User: An exposed leucine sits on a strand of my target, a VOC domain-containing protein from Bacillota. How does my minibinder meet it?

Target: MVLGHAHVGIKVADLSRSVQFYQTHFGFTAGKYNELHRENKITKIQFLELGQFSLELVENPGYPGGEPSPQIHLAFGVDDYDRTIQSMREAGVAFESDVPRGEPGSRIIFLAGPDGERLELMER

Starting binder: SIEQRFRTDGDPVRSFIVIAQDGDDDAAEDLFWMMNNANYNGRLDLGVEALRRWADAHRFRLEPLPTEDPDVSAYRLTRLPQ

Model: That leucine, target L36, touches binder V18 and F32. The binder's second strand pairs with the target's strand, while its first helix covers neighbouring side chains. All structures and outcomes here are computed predictions, untested by experiment.

User: What about binder mutations R5W, F6M and V13M? The first two sites, on strand 1, lack steady contacts; loop residue V13 grazes target K32.

Model: This candidate scores level with the start, which remains the incumbent. W5 rests against target L3 and binder R7 gains a salt bridge to target E49, without evident benefit.

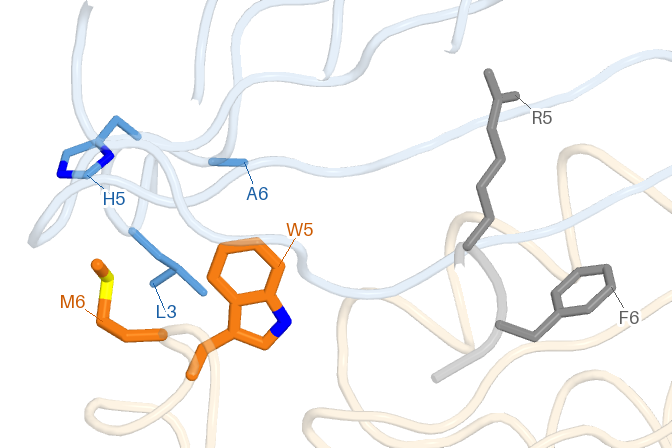
R5W and F6M near target L3, H5 and A6, with the old binder overlaid on the new pose (old side chains gray, new orange, target blue). Only one of the repeated predictions is pictured each time, with dashes for its possible hydrogen bonds; the description keeps to bonds found in a majority of the models.

User: And F32I? This helix residue touches target N34, E35, L36, T43 and I45.

Model: It scores far below the incumbent, with no reliable pose. Isoleucine probably cannot reproduce the ring's broad coverage.

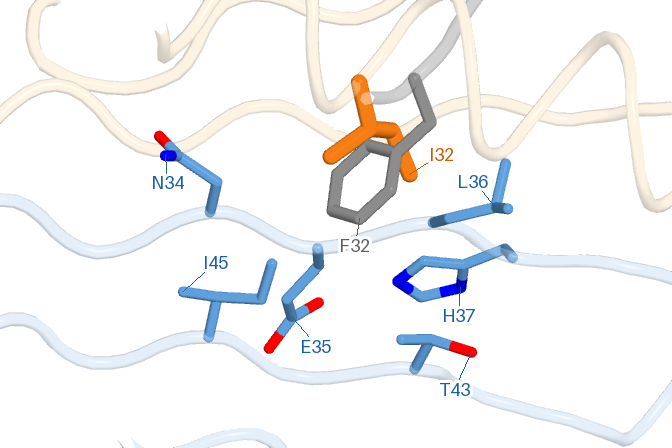
F32I overlaid on the earlier pose, near target N34, L36 and I45.

User: What does F32T do against that same patch?

Model: It is predicted to bind more weakly. Threonine only skims target L36, T43 and I45, and contacts elsewhere disappear, suggesting again that a short, branched side chain fits poorly.

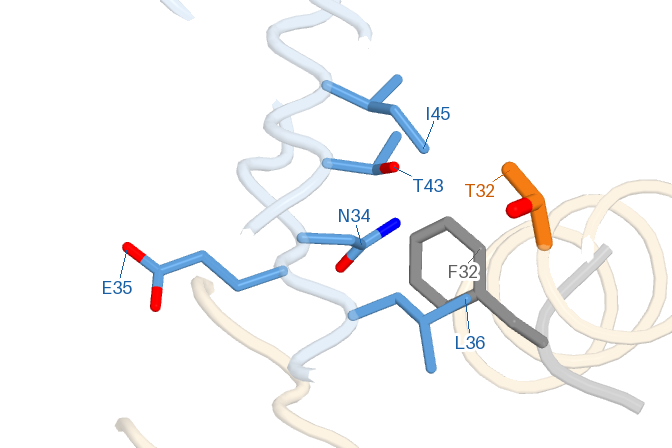
F32T beside target L36, T43 and I45.

User: Consider R5K, F16K and D25K. R5 has no steady partner, F16 pairs with target E35 and lies against N34, and helix residue D25 brushes target R38.

Model: The candidate underperforms badly in silico and cannot be placed confidently. Losing F16's ring from the pairing strand may matter, but no mutation is isolated.

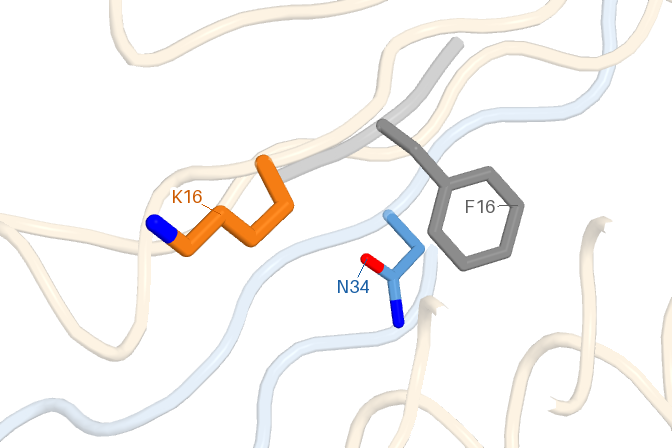
F16K overlaid on the earlier pose, beside target N34.

User: How about I19P, F32Y and N39F? I19 grazes target H37, F32 covers the leucine patch, and loop residue N39 hydrogen-bonds to target K32 and N34.

Model: Together they are predicted to be severely damaging, leaving the pose uncertain. Proline could distort the pairing strand, though the three effects are inseparable here.

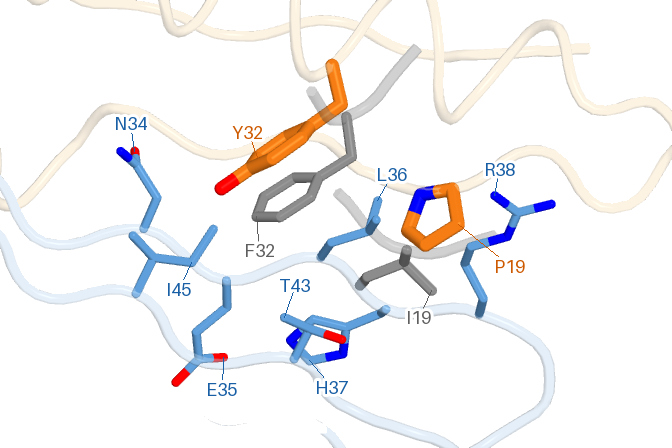
F32Y and I19P near target N34, L36 and H37.

User: And D25E, F32Q and Y40W? D25 brushes target R38, F32 covers the same patch, and loop residue Y40 touches target A6, H7 and F47.

Model: This candidate scores far lower, without a trustworthy pose. Losing the ring at 32 is a likely contributor, though the other mutations may share responsibility.

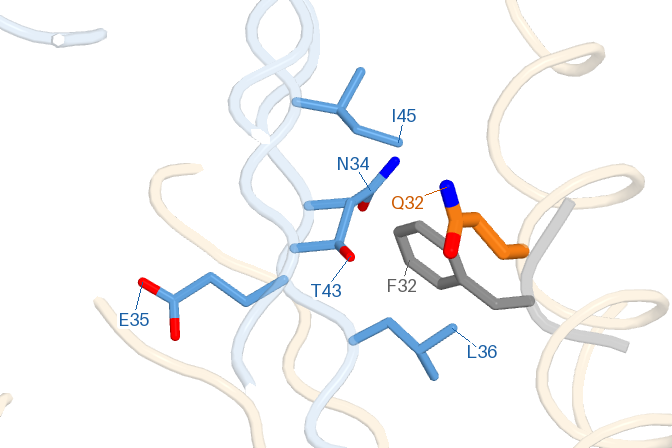
F32Q beside target N34, L36 and I45.

User: What about S73A, on strand 4, without steady target contact?

Model: It scores above the start and becomes the incumbent. Alanine makes no steady contact either, so the interface does not explain the gain.

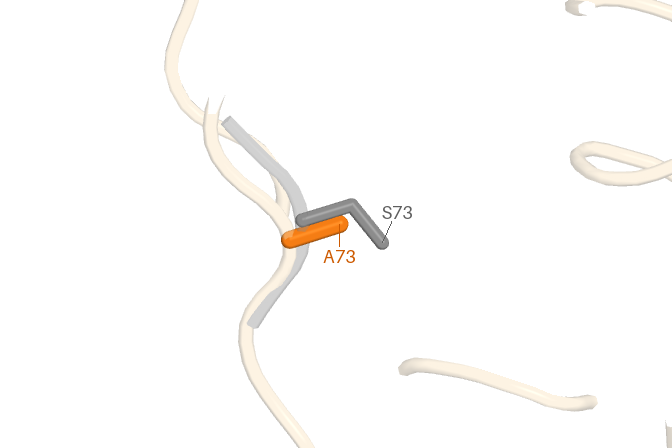
S73A, with no target residue close enough to draw.

User: What of G23N, D24Y and N36L? The two loop residues brush target E39 and R38 respectively; helix residue N36 hydrogen-bonds to target N34 and E56 and touches I45 and F47.

Model: This candidate is far inferior by the score, with no dependable pose. Leucine cannot make asparagine's side-chain hydrogen bonds, a plausible cause, although the loop mutations may contribute.

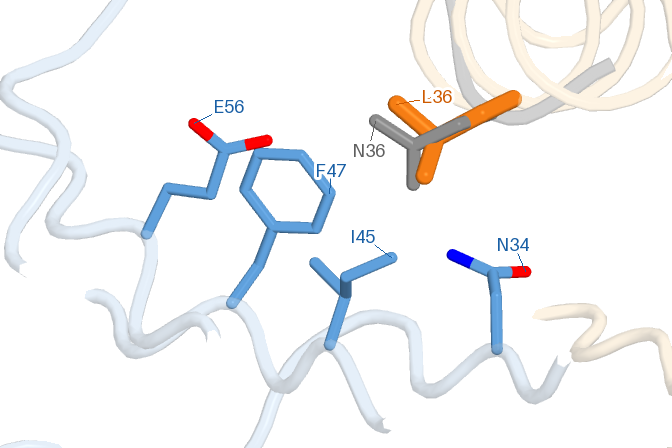
N36L among target N34, I45, F47 and E56.

User: Take A28L, E29M and F32Y, all on helix 1. A28 skims target L36 and R38, E29 forms a salt bridge with that arginine, and F32 covers the leucine patch.

Model: They are predicted to be tolerated, leaving the incumbent unchanged. M29 lies against target R38 and T43. Y32 keeps the ring contacts and hydrogen-bonds to the backbone of target N34 and E35, suggesting that the earlier tyrosine candidate suffers mainly from I19P or N39F.

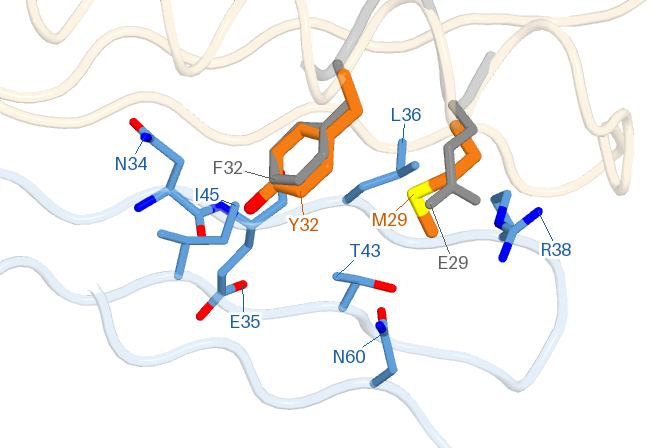
F32Y and E29M near target N34, E35, L36 and R38.

User: How do Q4I, I17K and I19Y fare? Q4, on strand 1, lacks steady contacts; on strand 2, I17 touches target E35 and I19 grazes target H37.

Model: This candidate outperforms the incumbent in silico and replaces it, keeping S73A. K17 adds a salt bridge to target E35, Y19 settles against target H37, and I4 has no steady partner. Charge pairing and ring contact plausibly help, though neither is isolated and hydrogen bonds around target K32 also shift.

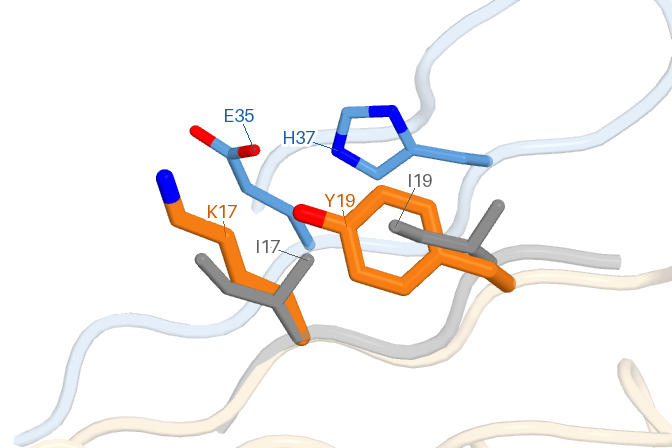
I17K and I19Y beside target E35 and H37.

User: What about A20H, E29Q and A38G? Strand residue A20 pairs with target H37's backbone, E29 touches target L36 and bridges to R38, and loop residue A38 brushes target K32.

Model: The combination is predicted to bind more weakly. H20 and Q29 both touch target R38, but their predecessors' backbone bond and salt bridge disappear. Those losses may outweigh G38's new hydrogen bond to target K32 and binder D25's new salt bridge to target R38.

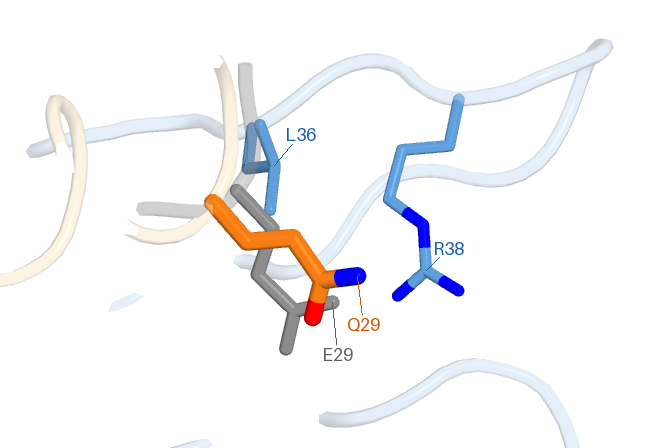
E29Q beside target L36 and R38.

User: And E29N alone, at that same salt bridge?

Model: It scores about level, so the incumbent stays. Asparagine touches target L36 and R38 without charge pairing, which suggests the bridge is dispensable.

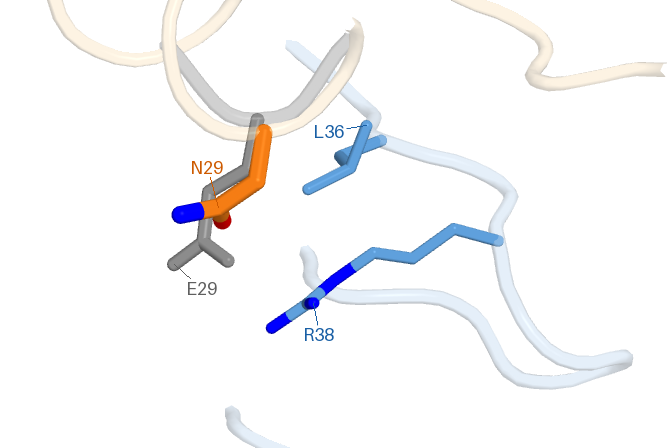
E29N beside target L36 and R38.

User: Consider R14A, K17R and Y19F. Loop residue R14 touches target K32 and pairs with Y33, K17 bridges to target E35, and Y19 rests on target H37.

Model: The score is essentially unchanged, and none is carried forward. A14 loses steady contact, while R17 keeps the salt bridge and F19 the ring contact. Tyrosine's hydroxyl therefore seems unnecessary.

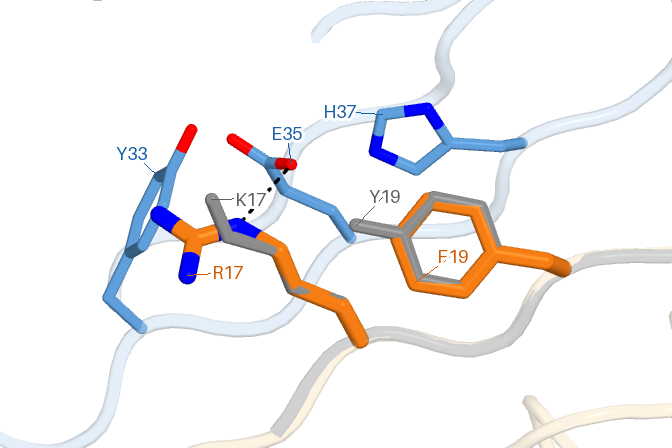
K17R and Y19F near target Y33, E35 and H37.

User: What does V18W do? This strand valine makes backbone bonds with target E35 and H37 and touches L36.

Model: It is predicted to be highly damaging, and no reliable pose emerges. Tryptophan is probably too bulky beside the target's leucine.

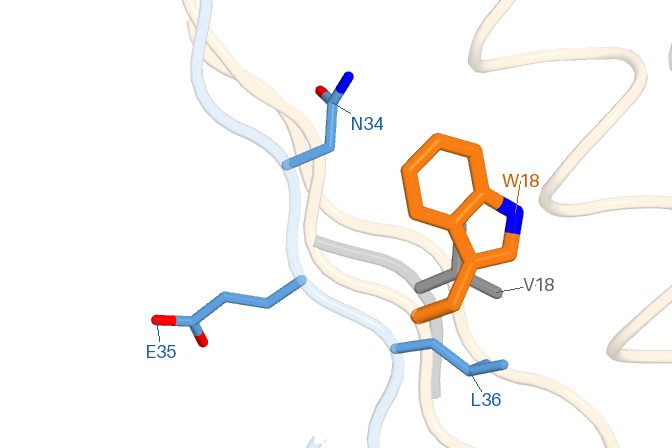
V18W near target N34, E35 and L36.

User: And A38E, where the loop alanine grazes target K32?

Model: It underperforms in silico. Despite the nearby lysine, glutamate finds no steady partner. Binder N36 loses its backbone bond to target K32 while V13 and N39 gain contacts, so the cause is unclear.

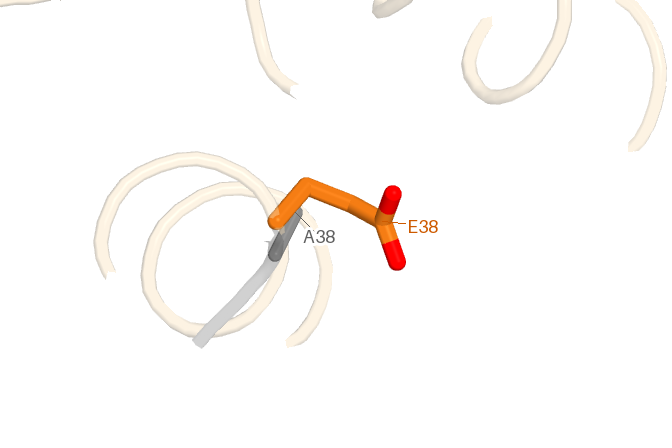
A38E, with no target residue close enough to draw.

User: How about V18I, E29G and N36D? V18 and E29 touch target L36, E29 also bridges to target R38, and N36 hydrogen-bonds to target K32, N34 and E56.

Model: This candidate scores below the incumbent. I18 preserves valine's contacts, but G29 hardly reaches the target, and D36 trades the hydrogen bond to target E56 for a close approach of like charges. Repulsion and glycine's helix-loosening tendency are both plausible causes.

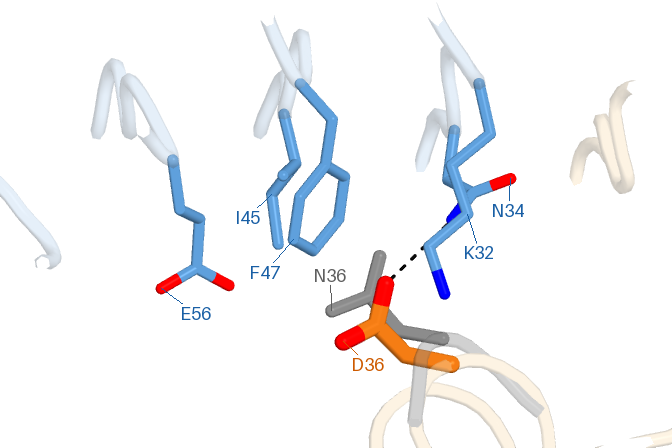
N36D near target K32, N34, F47 and E56.

User: Which design comes out best overall?

Model: The one carrying Q4I, I17K, I19Y and S73A scores far above the start, with a confidently predicted interface.

Final binder: SIEIRFRTDGDPVRSFKVYAQDGDDDAAEDLFWMMNNANYNGRLDLGVEALRRWADAHRFRLEPLPTEDPDVAAYRLTRLPQ

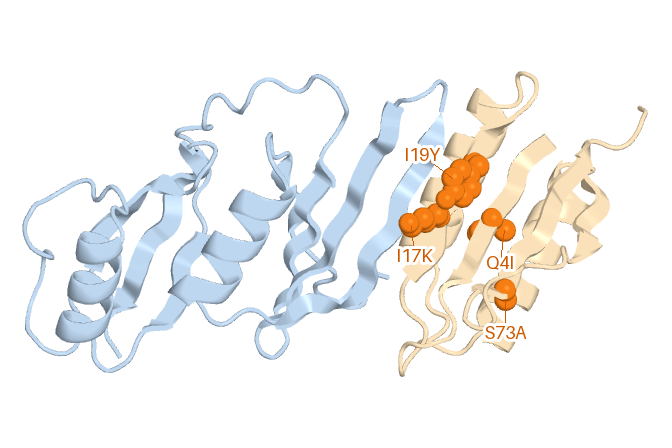
The final complex, target pale blue and binder pale orange, with side chains that differ from the start as orange spheres.

User: What does this target want from a binder?

Model: The predictions favor a strand whose positions 16, 18 and 20 pair with the target's backbone from Y33 to H37. Along it, they favor a compact hydrophobic residue at 18 and, judging from combined mutations, lysine or arginine at 17 facing target E35 and an aromatic ring at 19 against target H37.

On the binder's helix, they favor phenylalanine or tyrosine at 32 over target L36 and I45, and asparagine at 36 bonding to target N34 and E56. Position 29 is more forgiving.

They disfavor isoleucine or threonine at binder position 32, tryptophan at 18 and glutamate at 38. Lysine at 16, proline at 19, glutamine at 32, and leucine or aspartate at 36 also look risky, though each appears only alongside other mutations.